Substitutions in a minibinder against a DUF501 domain-containing protein

The site on this DUF501 domain-containing protein from Oceanospirillaceae posed a mixed chemical problem. Aromatic and aliphatic side chains, many on loops, lay among arginines and aspartates, so a binder had to cover nonpolar surface while accommodating nearby charges. All structures and binding effects described here were computed, not measured.

Target sequence: MHRFDTRRQVPTPQQLELIEQQIGREPRGIEAVACATDTGLPLVLQMRTLVADQPFPTLYWLSGRDLCRAIGRIEDSGWVKQIEQALQEDDELRATYLAQQQRYVDKRWQLMRDEDRQRIEQLGFSDLFDRYGIGGIAQWDKVRCLHMQYAHWLAEGDNIIGERLEQEFSLSKQAYRL

Starting binder, 74 residues: NEEEDEERRRRLLNGFFFQLYLIPGFVERFDRLDEEEQEEELRRLLRRFQEDLEDLVSEEEFERAFREFLRRYR

Backbone model:
């Protein structure tokens, strides 16, 4: 369990400025800050499912710049391949992760604005939002991007990959400046 | 029909491109690449798109869509 603030909040003007610094350009498609430090630094963004009228199936985006860098080093170490192998070899781990993938898909539908649901159906993208899981990928037994796994864990706690990242690397116990 | 399929693919591509847009420094790093390096990066991104979204698109269509995206949203 981490100690960050997970109340969903529309970004304040100050938070929007921080997000622009984190991303390096004008942010688009943000529904809410889903996780922030105790000083209000955004770490996870809830993304709208339509960005500029285009389908965007990634529900949670890791915005914390220093946190993204730390996770990037873990990705460079080969950790993704190791955890994907563990998913192949451990039936209980895989079943847990696949159930979490389904709950992620369900939550994305639940959080979606009514107008966006109607537009997605009109555009013919309902199947995309049924099939594409954490990180916006269709292969639910893959991990691919640790940033999206950890963002999901920070926002909801319902992600075994993010949980293992926290257990091994204590990422939530560090101080983040951006 | 083909026109509807093409429009659907273009929207999928733009959604994928918005994810790249959110990556810190990505657009700036891409712009600093020379022409050959940009083509190599585009081939890598195309492979990622096809693998992740399980949709096929030609290299020519992908590059055209990406450059149009950058002109519009940069």
């Amino acid at each position: 369990m981490h100690r960050f603030d997970t109340r969903r909040q529309v970004p304040t003007p100050q938070q929007l400025e921080l997000i622009e610094q984190q991303i390096g350009r004008e942010p688009r498609g943000i529904e809410a800050v889903a996780c922030a430090t105790d000083t209000g630094l955004p770490l996870v963004l809830q993304m709208r499912t339509l960005v500029a009228d285009q389908p965007f199936p990634t529900l949670y985006w890791l915005s914390g710049r220093d946190l993204c860098r730390a996770i990037g080093r873990i990705e460079d170490s080969g950790w993704v391949k190791q955890i994907e192998q563990a998913l192949q070899e451990d039936d209980e781990l895989r079943a847990t992760y696949l159930a979490q993938q389904q709950r992620y898909v369900d939550k994305r539908w639940q959080l979606m604005r009514d107008e966006d649901r109607q537009r997605i159906e009109q555009l013919g993208f309902s199947d995309l939002f049924d099939r594409y899981g954490i990180g916006g990928i269709a292969q639910w037994d893959k991990v691919r991007c640790l940033h999206m796994q950890y963002a999901h864990w920070l926002a909801e706690g319902d992600n075994i990959i993010g949980e293992r990242l926290e257990q091994e690397f204590s990422l939530s116990k560090q101080a983040y400046r951006l | 029909n083909e026109e509807e399929d093409e429009e659907r693919r273009r929207r999928l591509l733009n959604g994928f491109f918005f994810q790249l847009y959110l990556i810190p420094g990505f657009v700036e790093r891409f712009d600093r690449l020379d022409e050959e390096e940009q083509e190599e990066e585009l081939r890598r991104l195309l492979r990622r798109f096809q693998e992740d979204l399980e949709d096929l698109v030609s290299e020519e269509e992908f590059e055209r869509a990406f450059r149009e995206f950058l002109r519009r949203y940069r």

Each step made one substitution in the baseline, the best design up to that point.

Step 1. With F18V, in helix 1, the binder was predicted to bind the target far less readily. F18 had rested against target V51, A52, Q54 and F56, whereas the valine variant could not be placed on the target with confidence. A short, branched side chain was apparently a poor replacement for a ring spanning this patch, and F18 was retained.

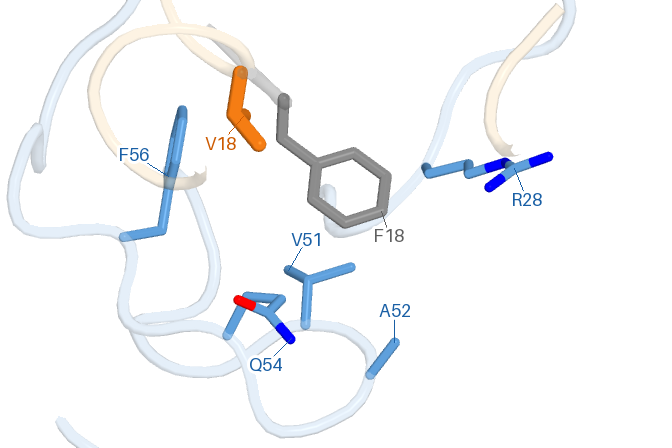
F18V beside target V51, A52, Q54 and F56, with the old side chain in gray, the new one in orange and target residues in blue. Here and below, any dashes link polar atoms that lie close in one sampled model; the description keeps to bonds found in a majority of the models.

Step 2. Relative to the baseline, L22M in helix 1 probably bound about the same. Leucine had contacted target I23, F56 and W61. Methionine kept W61, added a backbone hydrogen bond to it and reached target M47, while binder F18 gained target R28. One set of mostly nonpolar contacts seemed to have been traded for another of similar worth, and the baseline was unchanged.

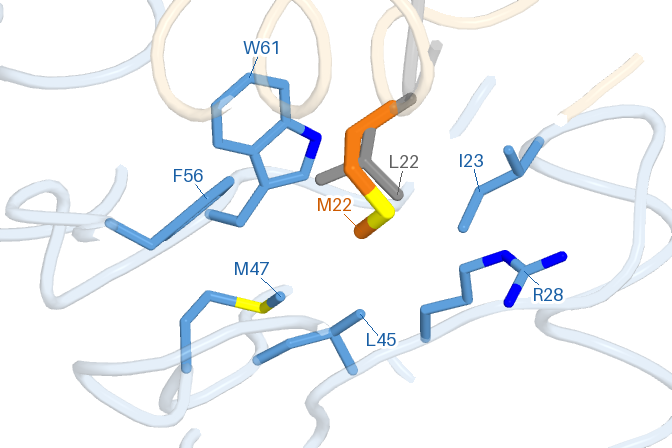
L22M among target I23, M47, F56 and W61.

Step 3. E51Y, in helix 3, was predicted to reduce affinity for the target. The glutamate had formed a salt bridge with target R144, but tyrosine found no lasting partner. Losing the negative charge opposite that arginine was the likely cause, and E51 was kept.

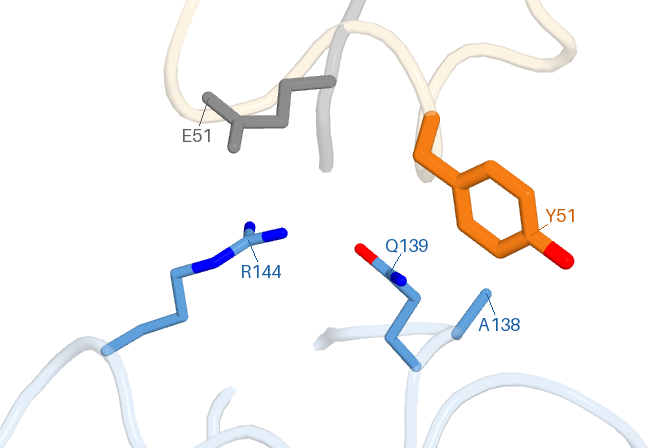
E51Y near target A138, Q139 and R144.

Step 4. The binder bearing E63R, in helix 4, was expected to stick to the target better than the baseline. Neither side chain made steady contact with the target. Elsewhere, binder R8 gained a salt bridge with target D127, and binder E51 and E54 gained hydrogen bonds to target Q139, the former through the backbone. The charge reversal may have acted indirectly, although the contacts did not show how. E63R was carried forward.

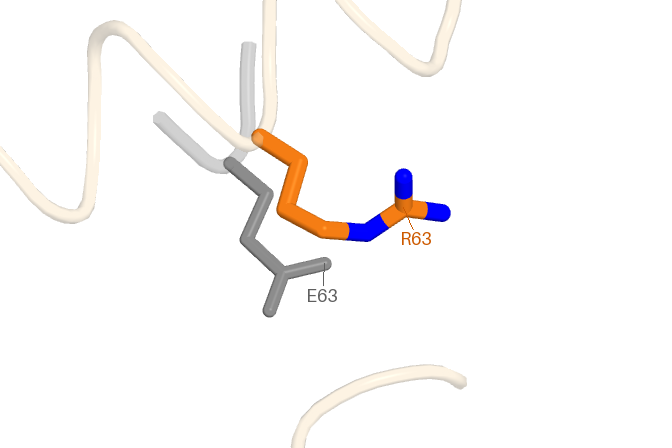
E63R, with no target residue near enough to be drawn.

Step 5. With D55V, in the loop after helix 3, the binder was predicted to engage the target more readily. The aspartate had no persistent target contact, and valine only grazed target Y132. So light a touch explained little, but removing an unpaired charge near an aromatic surface may have lowered the cost of shedding water there. D55V joined E63R in the baseline.

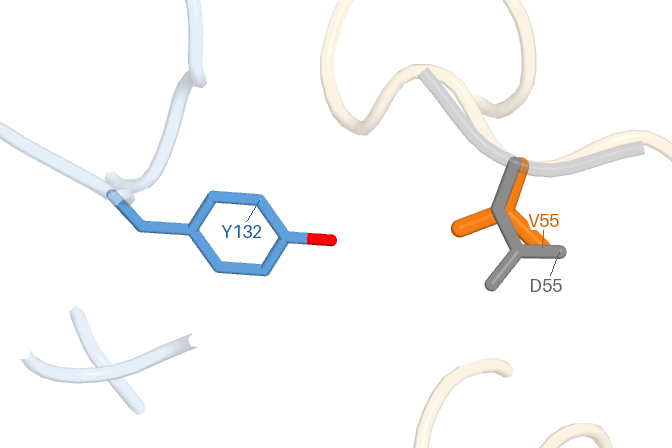
D55V beside target Y132.

Step 6. Compared with this baseline, R11I in helix 1 probably bound far worse. Arginine had formed a salt bridge with target D53, hydrogen-bonded to its backbone and lain against target Q54, L123 and F125. Isoleucine touched only target P55 and F125. Binder N14 and F18 also lost target Q54, and binder L12 shifted from target F125 to Y132, while binder E54 came to rest on target Q139. The polar anchor at D53 appeared to outweigh any repulsion from nearby target R119, and R11 stayed.

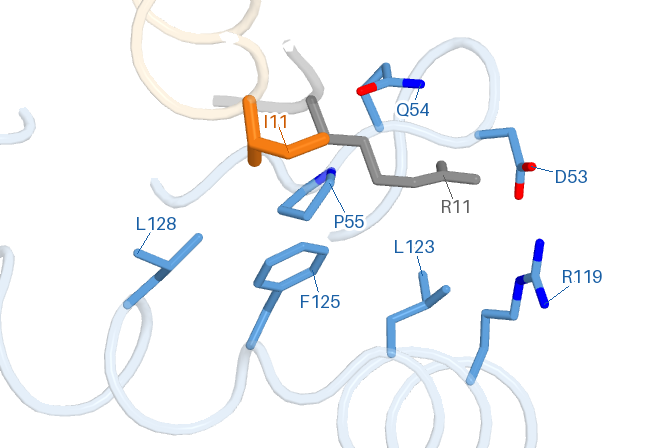
R11I among target D53, Q54, P55, R119, L123 and F125.

Step 7. V27T, in helix 2, was predicted to leave affinity roughly unchanged. Valine had lain against target R25, which the similarly shaped but more polar threonine only brushed. This contact probably contributed little, and the substitution was not adopted.

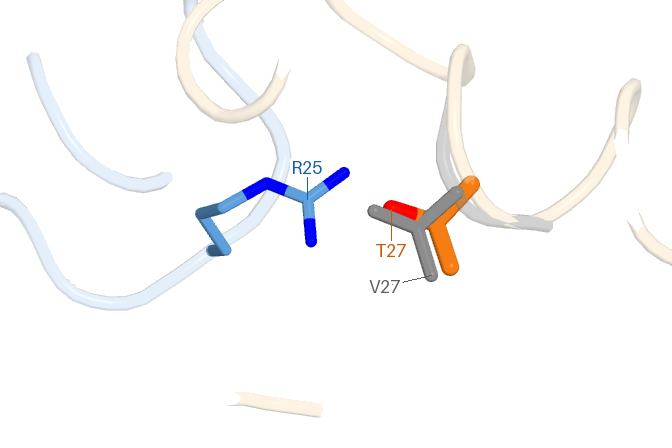
V27T beside target R25.

Step 8. The binder bearing F18Y was expected to hold the target about as well as the baseline. Tyrosine kept target V51 and F56 and gave up A52 and Q54, but it met target R28 and hydrogen-bonded to its backbone. Binder V27 lost target R25. An aromatic ring seemed to suit this helix 1 position with or without a hydroxyl, and phenylalanine remained.

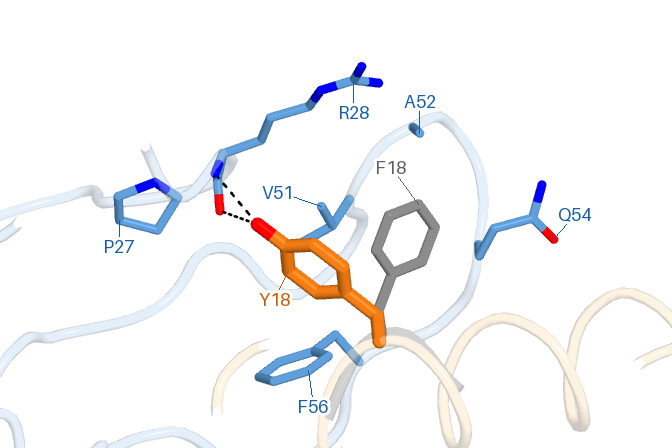
F18Y among target R28, V51, A52, Q54 and F56.

Step 9. With Q19W, in helix 1, the modelled binder bound the target much as before. Like glutamine, tryptophan lay against target F56 and W61 and hydrogen-bonded to target T58. Binder F18, however, lost target A52 and Q54, and binder L22 lost target I23. The larger ring may have filled the same role at some cost to its neighbors, and it was not carried forward.

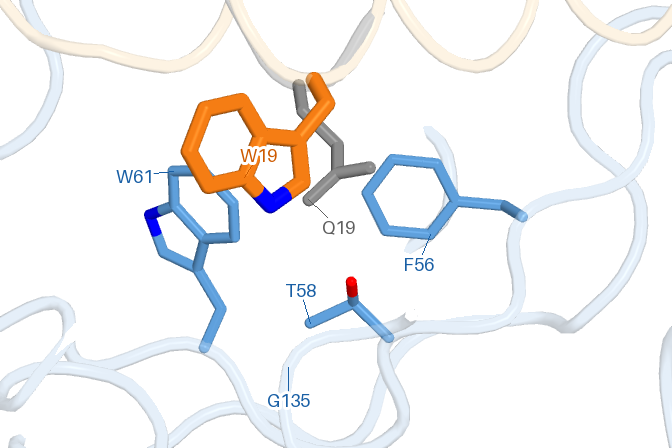
Q19W near target F56, T58 and W61.

Step 10. Relative to the baseline, P24I, in the loop after helix 1, probably bound far worse. Proline had contacted target I23, and isoleucine kept that contact while adding target S63 and C68. Meanwhile binder F18 lost target A52, and binder L22 lost target I23. Similar losses had been tolerated in step 9, so the contacts alone did not explain the result. Proline restricts the backbone and may have held this loop in a useful shape, and it was retained.

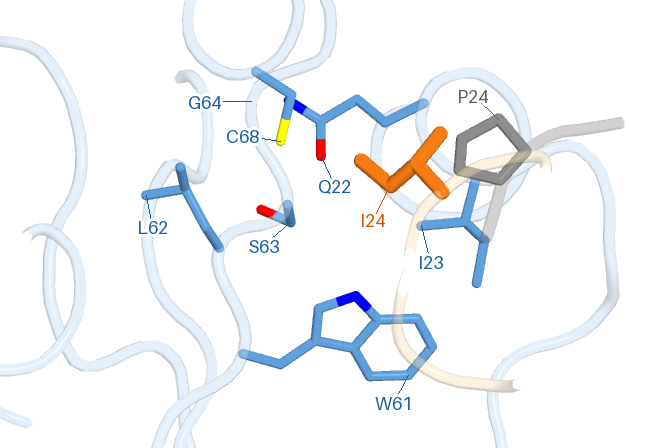
P24I near target I23, S63 and C68.

Step 11. L12V, in helix 1, was predicted to largely preserve affinity. Leucine had touched target F125 and L128, whereas the shorter valine reached only F125. A nonpolar contact with F125 was apparently sufficient, and the baseline stood.

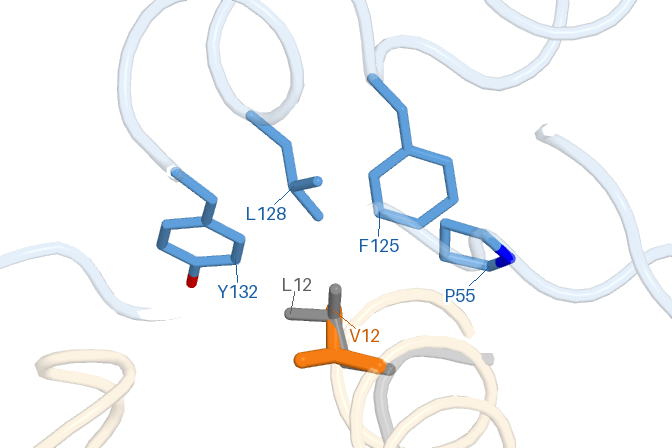
L12V beside target F125 and L128.

Step 12. The binder bearing L22V was expected to stick to the target less well than the baseline. Of leucine's partners, target I23, F56 and W61, valine kept only W61, and binder Y73 lost target R28. Since methionine had been tolerated, this helix 1 position probably needed a nonpolar side chain long enough to reach beyond W61 to its neighbors. L22 was kept.

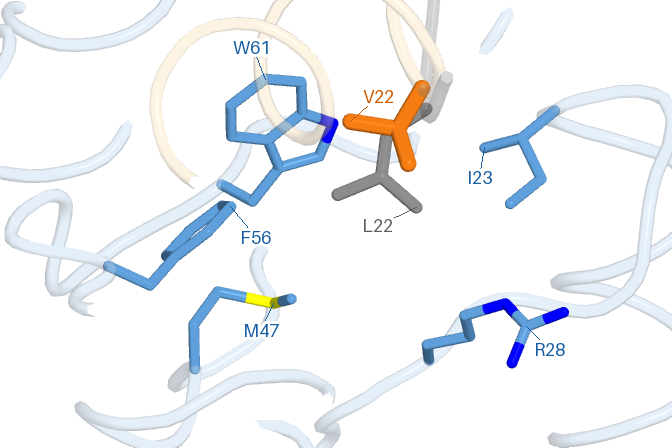
L22V among target I23, F56 and W61.

Step 13. With F18G, the binder was predicted to bind the target less readily. Glycine left the ring's patch uncovered and made only marginal contact with target F56. Binder R11, L22 and V27 lost target Q54, I23 and R25, respectively, although binder Y73 gained R25. The result again pointed to a need for the ring, and F18 stayed. Valine had fared worse still, so side-chain size alone could not account for the pattern.

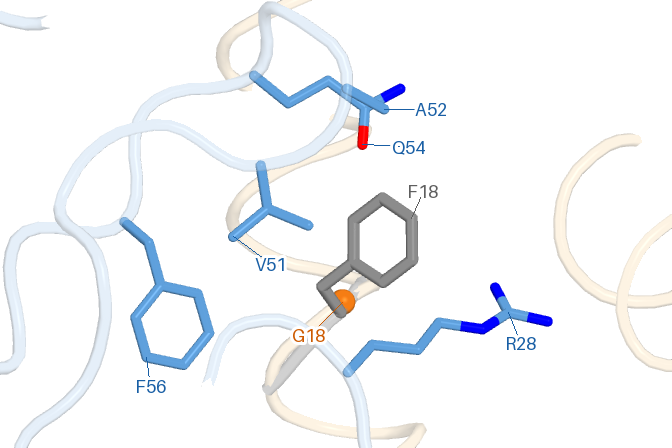
F18G facing target V51, A52, Q54 and F56.

Step 14. Against the baseline, Y73F in helix 4 probably bound about equally well. Phenylalanine kept tyrosine's contact with target R28 and added a backbone hydrogen bond to it and a contact with target A52. Binder R11 gained target P55 and binder N14 a hydrogen bond to target Q54, while binder V27 lost target R25. The hydroxyl appeared dispensable, but removing it brought no clear benefit, and Y73 remained.

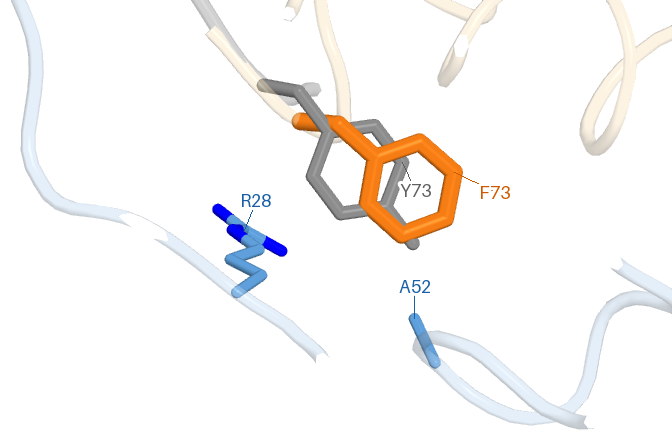
Y73F beside target R28 and A52.

Step 15. P24F was predicted to reduce affinity sharply. The ring lay against target R65 and R69, abandoning proline's contact with target I23. Binder F18 lost target A52 and Q54, and binder L22 lost target I23, although binder N14 gained a hydrogen bond to target Q54. As with isoleucine, new contacts did not compensate, which again suggested that the loop depended on proline's compactness or rigidity. The substitution was dropped.

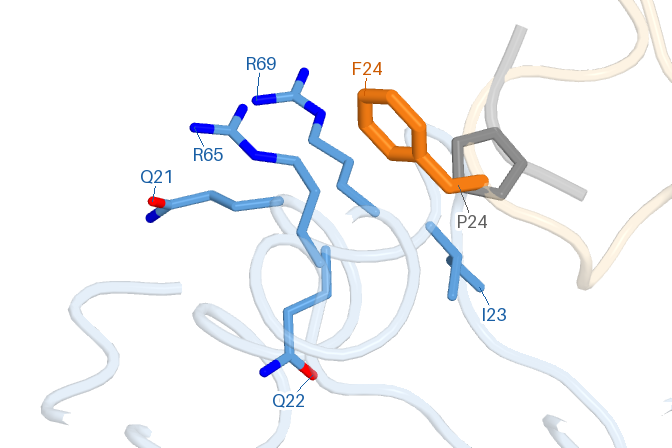
P24F near target I23, R65 and R69.

The best design overall was that of step 5, carrying E63R and D55V. It was predicted to bind far better than the starting design, and its interface was modelled with confidence.

Final binder: NEEEDEERRRRLLNGFFFQLYLIPGFVERFDRLDEEEQEEELRRLLRRFQEDLEVLVSEEEFRRAFREFLRRYR

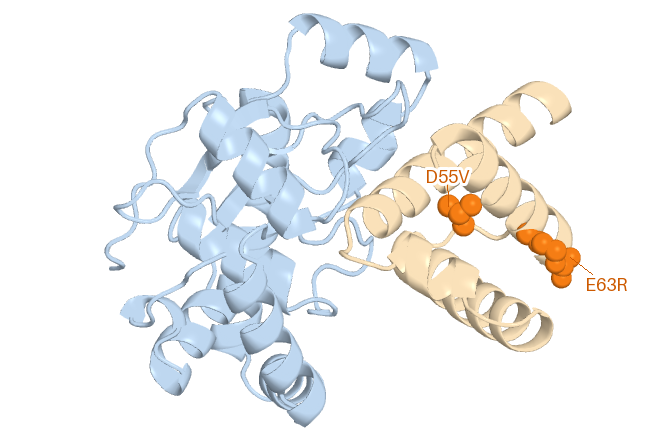
The final complex, with the target in pale blue, the binder in pale orange and the side chains at binder positions 55 and 63 as orange spheres.

For this target, the predictions favored a nonpolar center on helix 1 flanked by paired charges. The center called for an aromatic ring at binder position 18, over target V51 and F56, and leucine or methionine at 22, against target W61, followed by proline at 24. The favored charges were arginine at binder position 11, opposite target D53, and glutamate at 51, opposite target R144. Binder positions 12, 19, 27 and 73 each tolerated the one alternative tried, while valine at 55 and arginine at 63 improved predicted binding with little or no direct contact. The changes to avoid were shortening the side chains at 18 or 22, replacing the charges at 11 or 51 with uncharged hydrophobic residues, and exchanging P24 for a bulkier residue, even one that reached more of the target.